Varying a nanobody against a BrnT family toxin

The starting design is a 122-residue nanobody that sits on a BrnT family toxin from Blastochloris sulfoviridis, mainly through its CDR2 and CDR3 loops. All structures and binding effects here are computed, so experiments might show something different.

Target sequence: MYKIINHVHEFEWDEAKRLSNIEKHGVDFEDIAPAFDDEGALHIQDNRFSYGEERFIMIARYEKIILSIVYTPRGEKTRIISARAANLKERALYERS

Starting nanobody: QVQLVESGGGSVQPGESLRLSCQASGRISSLYNVAWYRQAPGKQRELVARIKFTGTIEYGDSAWGRFTISRDNTRNTVYLQMTSLNVEDTAVYYCNGKRRILGELVESNNYWGRGTQVTVSS

Folding the sequences together gives this model.
């Protein structure tokens, strides 16, 4: 027998970006933290930002869909930049494992 | 390339405590999904505890109530605090990390340390 205890990991984001992401993609940053616990999550370093902090694209399952999430580590926090349903190429990458 | 290094094992008497550490070496990432497993002689490897990226924790039946898993992201280290140890806890304890990174290099989803021995005897 074992018990699952949610340990709070802090996420952050720009609120205007959260609202625009809902409008554009139908995905709310407030809901998608469980995607980061997907053991099948695929992380891709996003080299489009070569100066400053590292950015990653995570392709991960959330409930019944696969998401493409852009994030950057911020010390103890994770900053979510954008999130949307994965496209066909991204889904193929995720499922090749 | 990621290596996991366990430490903190040793010999103790029943009722005593130990704290195991698992630290990633090489390229460091706080995104690892980390678990402790153990294997006693003649038994199958079993889950002791897992801590996921968000901090969600799972405990195996043998660990519940006595062991605590925790993570220190500034040190990129996961701990297993073991208390009220008994002889049945004697085993090799393995750190396991899971993460999948796509790149030019060979992708690996599953990393294991070499293990650290815990022996409980009077």
């Amino acid at each position: 027998m074992y018990k699952i205890i949610n340990h709070v990991h802090e996420f952050e984001w720009d609120e205007a970006k959260r609202l625009s992401n809902i409008e554009k993609h139908g995905v709310d940053f407030e809901d998608i933290a469980p995607a980061f616990d997907d053991e099948g999550a695929l992380h891709i370093q996003d080299n489009r930002f070569s100066y400053g902090e590292e950015r990653f694209i995570m392709i991960a399952r959330y409930e019944k869909i696969i998401l493409s999430i852009v994030y950057t580590p911020r010390g103890e926090k994770t900053r979510i930049i954008s999130a949307r349903a994965a496209n066909l190429k991204e889904r193929a990458l995720y499922e090749r494992s | 390339q990621v290596q996991l290094v366990e430490s903190g094992g040793g010999s103790v008497q029943p009722g005593e405590s130990l704290r195991l550490s698992c630290q990633a070496s090489g390229r460091i990432s706080s995104l690892y999904n980390v678990a402790w497993y153990r294997q006693a002689p003649g038994k199958q490897r079993e889950l002791v505890a897992r801590i996921k990226f968000t901090g969600t924790i799972e405990y195996g039946d043998s660990a519940w109530g006595r062991f605590t898993i925790s993570r220190d992201n500034t040190r990129n280290t996961v701990y297993l605090q073991m208390t009220s140890l008994n002889v049945e806890d004697t085993a090799v304890y393995y750190c396991n990390g899971k993460r999948r990174i796509l790149g030019e290099l060979v992708e690996s989803n599953n990393y294991w340390g070499r293990g650290t021995q815990v022996t409980v005897s009077s």

Residues are numbered sequentially along each chain, without an antibody numbering scheme. CDR2 lies along the target's N-terminal stretch and against its Phe11, Phe36 and Asp37. CDR3 pairs backbone to backbone with the target's His43 and reaches the helix carrying Leu93 and Tyr94. Each candidate is made from the best design so far, and every mutation is in the binder.

The first candidate is Thr54→Tyr in CDR2. The threonine hydrogen-bonds to the target's Asp37, rests against Phe11 and pairs its backbone with His9. The short version for Thr54→Tyr: worse predicted binding. The tyrosine has no reliable modelled placement, but a large ring plausibly crowds a site suited to a small hydroxyl side chain.

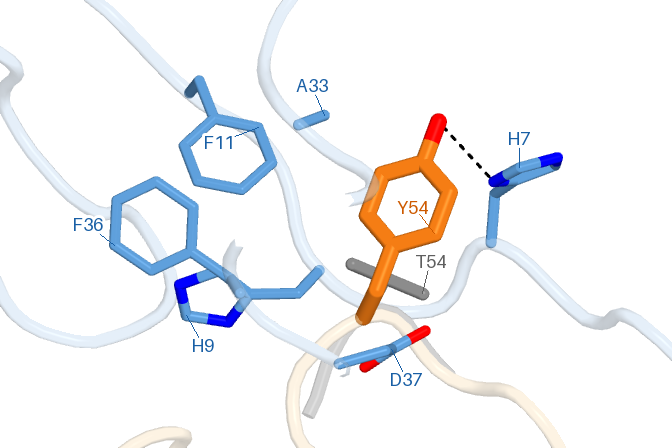
Thr54→Tyr near the target's His9, Phe11 and Asp37, with the old side chain gray, the new one orange and target residues blue. Each close-up shows one of several predicted models, with close polar atoms joined by dashes; the text follows the consensus of the predictions, so the two can differ.

Next comes Arg50→Glu/Phe53→Leu/Leu102→Lys. Arg50 grazes the target's Glu39, Phe53 lies against Phe11 and Phe36, and Leu102 nestles among Leu42, Ile44 and Leu93. With these mutations, the binder is predicted to bind less tightly. Its placement is uncertain. An acid near Glu39, a lost ring or a charge in a greasy patch could each be responsible.

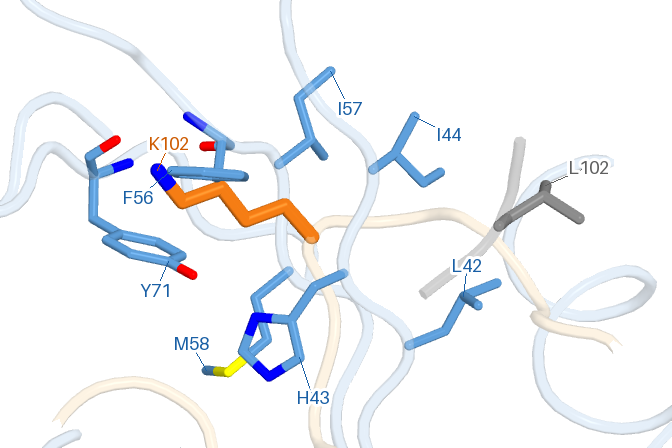
Leu102→Lys, overlaid on the earlier pose, near the target's Leu42, His43 and Ile44.

Arg100→Leu changes a CDR3 residue that hydrogen-bonds to the target's Ser97 and the backbone of Gly40, His43, Leu93 and Tyr94, while leaning on Leu42 and Tyr94. The way I see it, this is a predicted loss for binding. No dependable pose emerges, and leucine probably lacks the reach and hydrogen-bond donors to replace arginine.

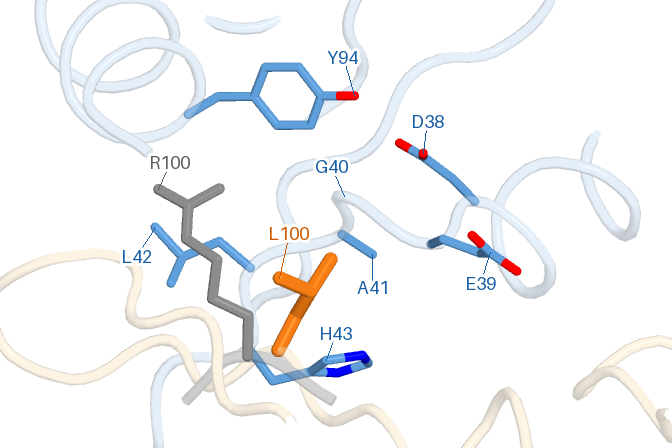
Arg100→Leu, overlaid on the earlier pose, near the target's Gly40, Leu42 and Tyr94.

Glu107→Leu alters a CDR3 residue that only brushes the target's Leu42. Against the best design so far, it is predicted to lose on binding. The model cannot place this candidate with confidence, and so faint an original contact does not explain the result.

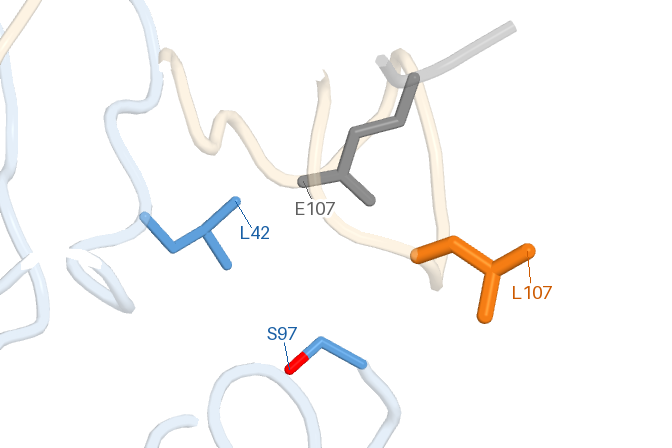
Glu107→Leu, overlaid on the earlier pose, near the target's Leu42 and Ser97.

In Leu31→Arg/Arg99→Tyr/Arg100→Ser, Leu31 of CDR1 starts against the target's Tyr71, Arg99 has no lasting contact, and Arg100 links the Gly40 loop to the Tyr94 helix. The short version: binding is predicted to be weaker. The pose is unsettled. Serine seems too short to make that link, though the other mutations may contribute.

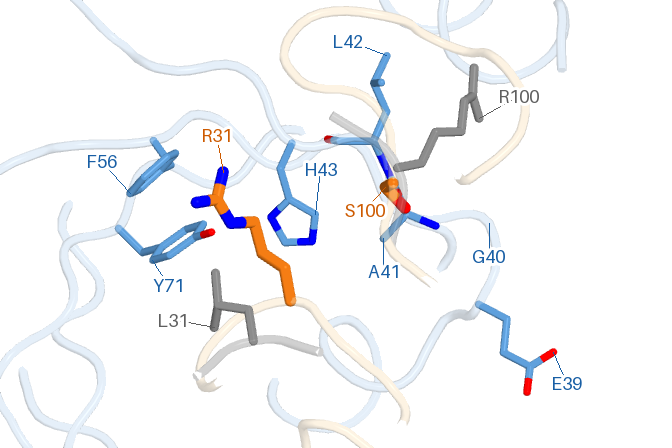
Arg100→Ser and Leu31→Arg, overlaid on the earlier pose, near the target's Gly40, His43 and Tyr71.

Thr54→His returns to the threonine beside the target's Phe11 and Asp37. With histidine there, the binder is expected to hold the target less tightly. No trustworthy pose results. Histidine and tyrosine can both hydrogen-bond, so size and shape are the likelier problem.

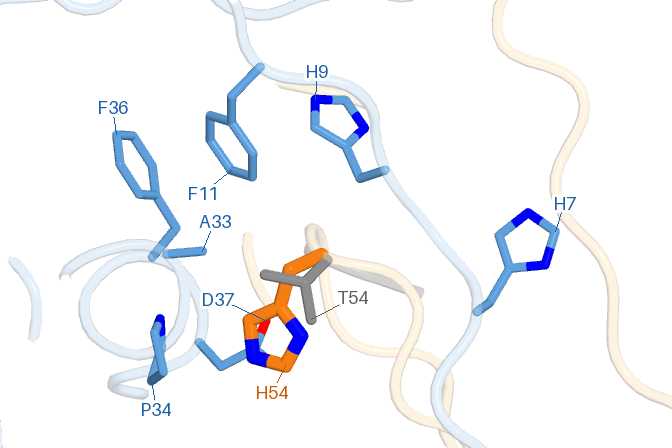
Thr54→His, overlaid on the earlier pose, near the target's His9, Phe11 and Asp37.

Phe53→Ile replaces the CDR2 ring that meets the target's Phe11 and Phe36. As I read the prediction, it is a loss for binding. The new contacts are uncertain, but a short, branched side chain probably cannot cover these aromatic neighbours as a flat ring does.

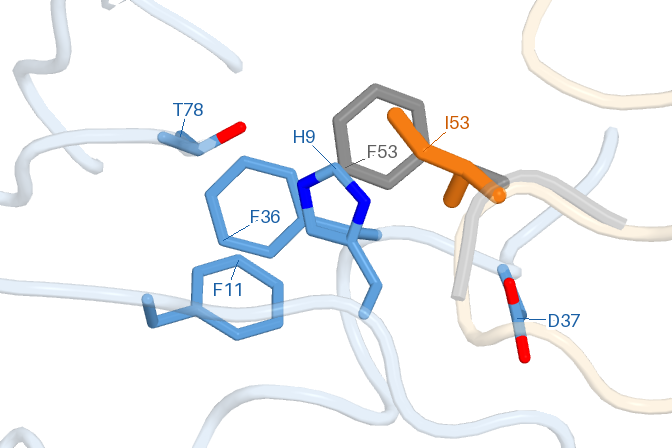
Phe53→Ile, overlaid on the earlier pose, near the target's Phe11, Phe36 and Asp37.

Tyr32→Asn changes a CDR1 residue with no consistent target contact. Against the best design so far, it is expected to win on binding, and it is carried forward. Asn32 hydrogen-bonds to the target's His43, and the binder's Thr54 gains a backbone bond with Val8. A compact amide seems to find a polar partner that the tyrosine could not use.

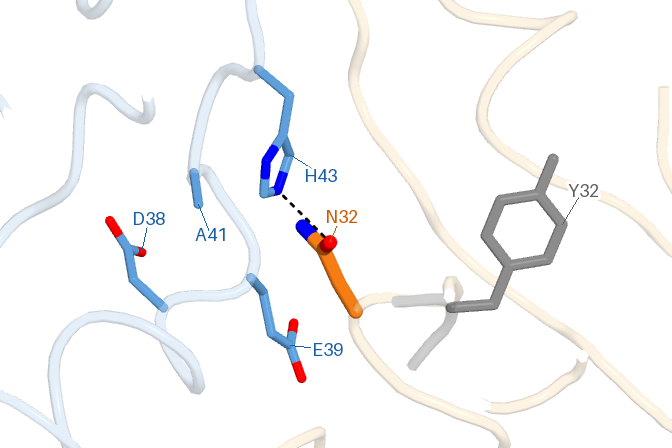
Tyr32→Asn near the target's Asp38, Glu39, Ala41 and His43.

The next candidate is Phe53→Tyr/Gly55→Asp/Ile101→Arg. Phe53 now touches the target's His9, Phe11 and Phe36, Gly55 skims the N-terminal stretch, and Ile101 lightly meets Leu42 and His43. The short version: far worse predicted binding. There is no reliable pose to inspect. A buried hydroxyl or either new charge could be at fault.

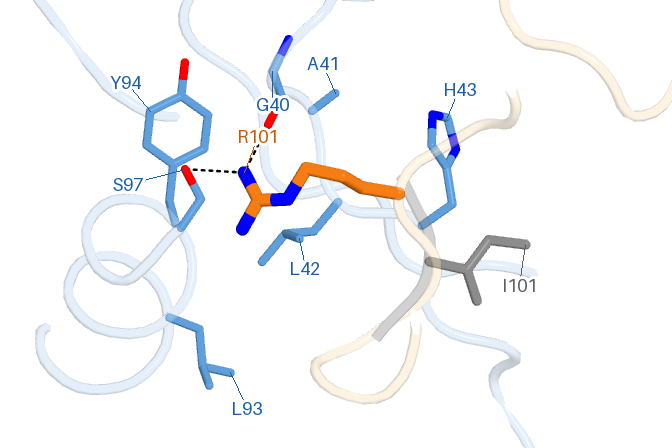
Ile101→Arg near the target's Leu42, His43 and Tyr94.

Ile101→Met changes only that CDR3 isoleucine at the fringe of the target's Leu42 and His43. With methionine, the binder is predicted to bind more tightly, and the mutation joins Asn32. Met101 settles against the target's His43 and Phe56, although the binder's Arg50 loses a salt bridge to Glu39. The longer, flexible side chain probably reaches surface that isoleucine misses.

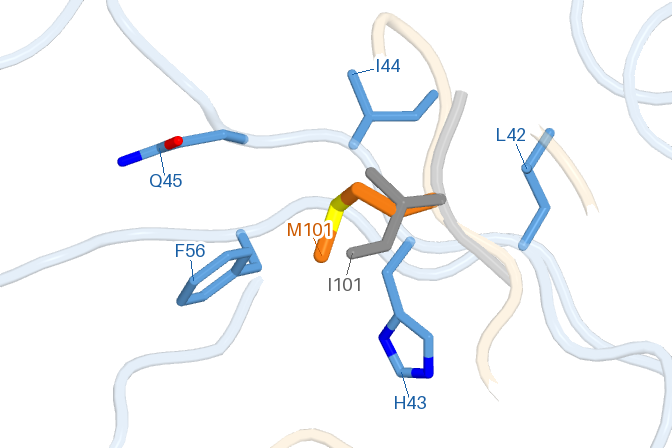
Ile101→Met near the target's His43, Ile44 and Phe56.

Arg100→Tyr replaces the arginine that still bonds to the target's Gly40, Leu93 and Tyr94 backbone and now also rests on Ala41. To my eye, this is a large predicted loss for binding. The placement is unreliable. Tyrosine is long, but a rigid ring with one hydroxyl is unlikely to reproduce arginine's spread of hydrogen bonds.

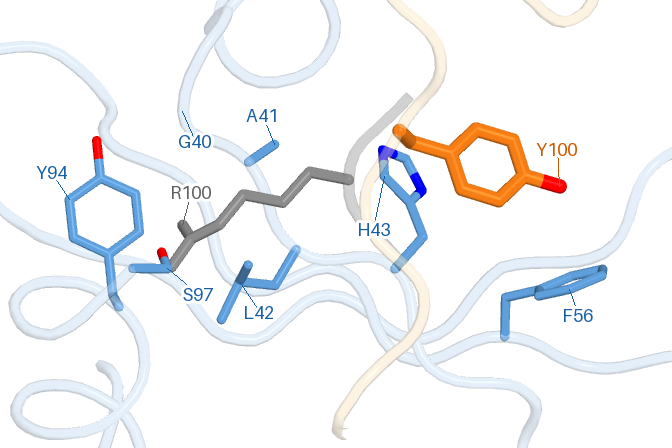
Arg100→Tyr near the target's Gly40, Leu42, Tyr94 and Ser97.

Arg27→Met changes a CDR1 residue that forms a salt bridge with the target's Glu54. Against the best design so far, it roughly ties on predicted binding, and Arg27 stays. Methionine finds no stable contact, while the binder's Glu58 picks up the target's Lys3 and Arg100 bonds to the Arg96 backbone. Either these gains compensate or the bridge is worth little, as is common for exposed charge pairs.

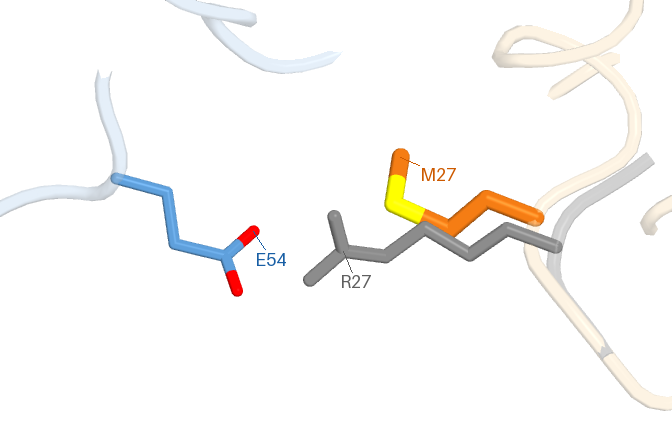
Arg27→Met near the target's Glu54.

Arg100→Pro acts on the arginine whose own backbone pairs with the target's His43 while its side chain reaches Tyr94. The short version: binding is expected to be much worse. The model offers no secure pose. Proline gives up the side-chain donors and the backbone NH, and it may also distort CDR3.

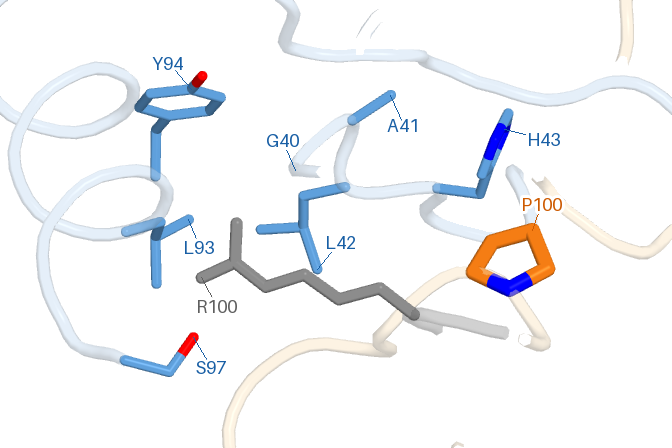
Arg100→Pro, overlaid on the earlier pose, near the target's Gly40, His43 and Tyr94.

Next is Asn32→Lys/Glu58→Phe/Tyr59→Glu. In the current model, Asn32 lies only loosely by the target's Glu39 and His43, Glu58 touches Tyr2, and Tyr59 pairs its backbone with Lys3 and rests on Ile5. With these mutations, the binder is expected to bind far less tightly. Lys32 leans on His43, but Phe58 has no regular partner, Glu59 just grazes Met1, and the binder's Thr56 loses its bond to Asp37. CDR2 seems to loosen from the N-terminal strand, though no single mutation can be blamed.

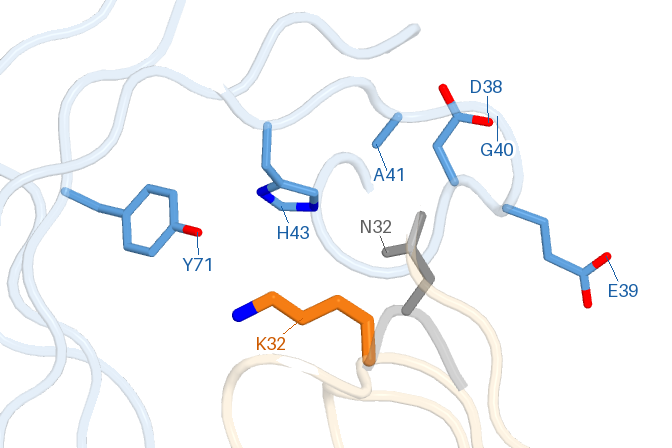
Asn32→Lys near the target's Asp38, Glu39 and His43.

Arg100→Thr puts a short, polar side chain in place of the arginine spanning the target's Gly40 and Tyr94. I take this as a large predicted loss for binding. The pose is again doubtful, and polarity without arginine's length appears insufficient.

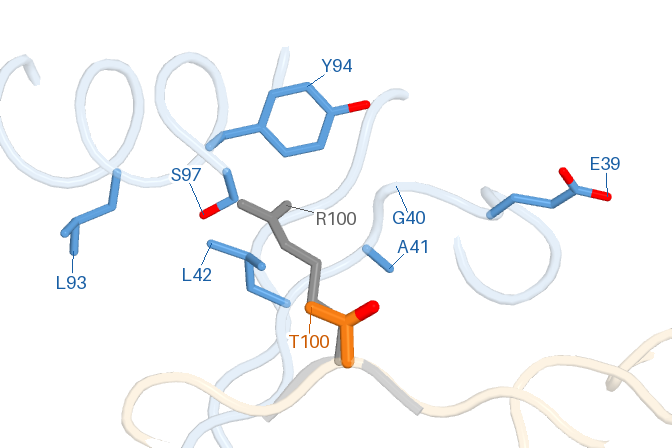
Arg100→Thr near the target's Gly40, Leu93, Tyr94 and Ser97.

Tyr59→Asn/Arg100→Gln/Glu107→Arg alters the tyrosine by the target's Lys3 and Ile5, the arginine by Gly40 and Tyr94, and a glutamate that currently makes no lasting contact. Against the best design so far, it is predicted to lose heavily on binding. The binder shifts: Asn59 meets the target's Tyr2, Gln100 touches His43 and bonds to Tyr71, and Arg107 lies on Leu42 and Ser97. The binder's Ile57 gains Ile4, but its Thr56 and Asp61 lose bonds to Asp37 and Met1. The new contacts apparently fail to replace the old network, with each mutation's share unknown.

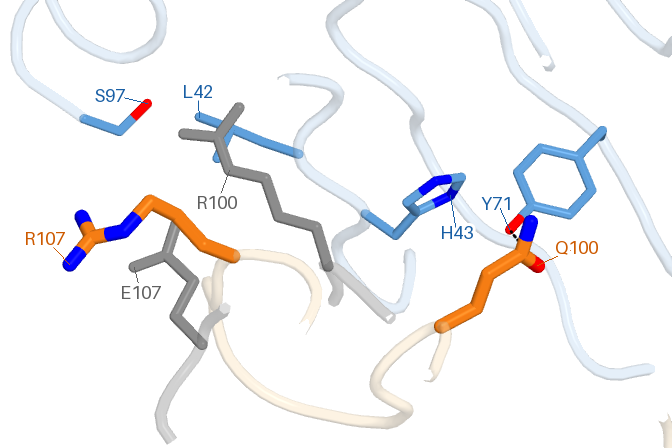
Arg100→Gln and Glu107→Arg, with the old binder overlaid on the new pose, near the target's Leu42, His43, Tyr71 and Ser97.

In Leu31→Phe/Gly55→Arg/Ile57→Leu, Leu31 by now has no persistent contact, Gly55 skims the target's Ile5 to Val8, and Ile57 pairs its backbone with Ile5. The short version: better predicted binding, and all three are kept. Arg55 forms salt bridges with the target's Glu10 and Glu76, Leu57 pairs with Ile4, and Phe31 finds no steady partner. Elsewhere, the binder's Arg27, Phe53 and Asn73 gain contacts with Pro73, Tyr71 and Gly75 respectively, while Phe53 leaves Phe11 and Thr54 loses its His9 bond. A positive charge between two acids is an appealing explanation, but Arg55 is never tested alone.

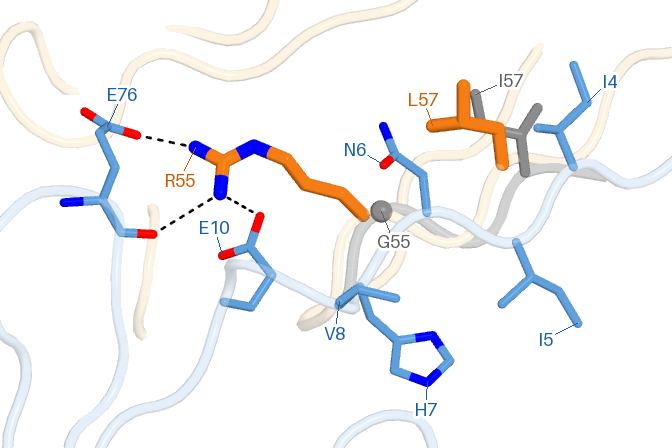
Gly55→Arg and Ile57→Leu near the target's Ile4, Ile5, Glu10 and Glu76.

The best design overall carries Leu31→Phe/Tyr32→Asn/Gly55→Arg/Ile57→Leu/Ile101→Met. It is predicted to bind far better than the starting design, and its interface is modelled with confidence.

Final nanobody: QVQLVESGGGSVQPGESLRLSCQASGRISSFNNVAWYRQAPGKQRELVARIKFTRTLEYGDSAWGRFTISRDNTRNTVYLQMTSLNVEDTAVYYCNGKRRMLGELVESNNYWGRGTQVTVSS

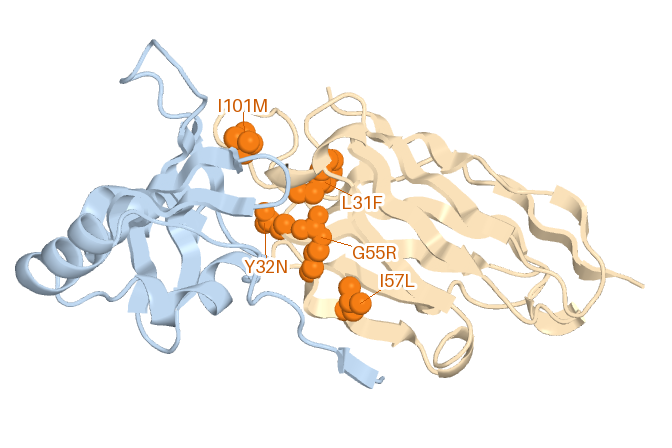
The final complex, with the target pale blue, the binder pale orange and the side chains that differ from the start as orange spheres.

Against this target, the predictions favor a CDR3 that pairs with the His43 backbone and keeps arginine at binder position 100, where it can donate hydrogen bonds to the backbone of the target's Gly40, Leu93 and Tyr94. Every candidate that replaces it fares worse. Beside it, they favor a flexible, nonpolar methionine at 101, reaching the target's His43, Ile44 and Phe56. Leucine at 102 suits the greasy surface by Ile44, though it is changed only in combination. In CDR1, they favor a small amide at 32, near the target's Glu39, Ala41 and His43.

In CDR2, the predictions favor phenylalanine at 53 against the target's Phe36, a compact threonine at 54 bonding to Asp37, and backbone pairing from positions 57 and 59 along the N-terminal strand. More tentatively, they favor arginine at 55 between the target's Glu10 and Glu76. The changes to avoid are bulky rings at 54, aliphatic replacements at 53 and anything that sacrifices Arg100, while the salt bridge from position 27 appears negotiable.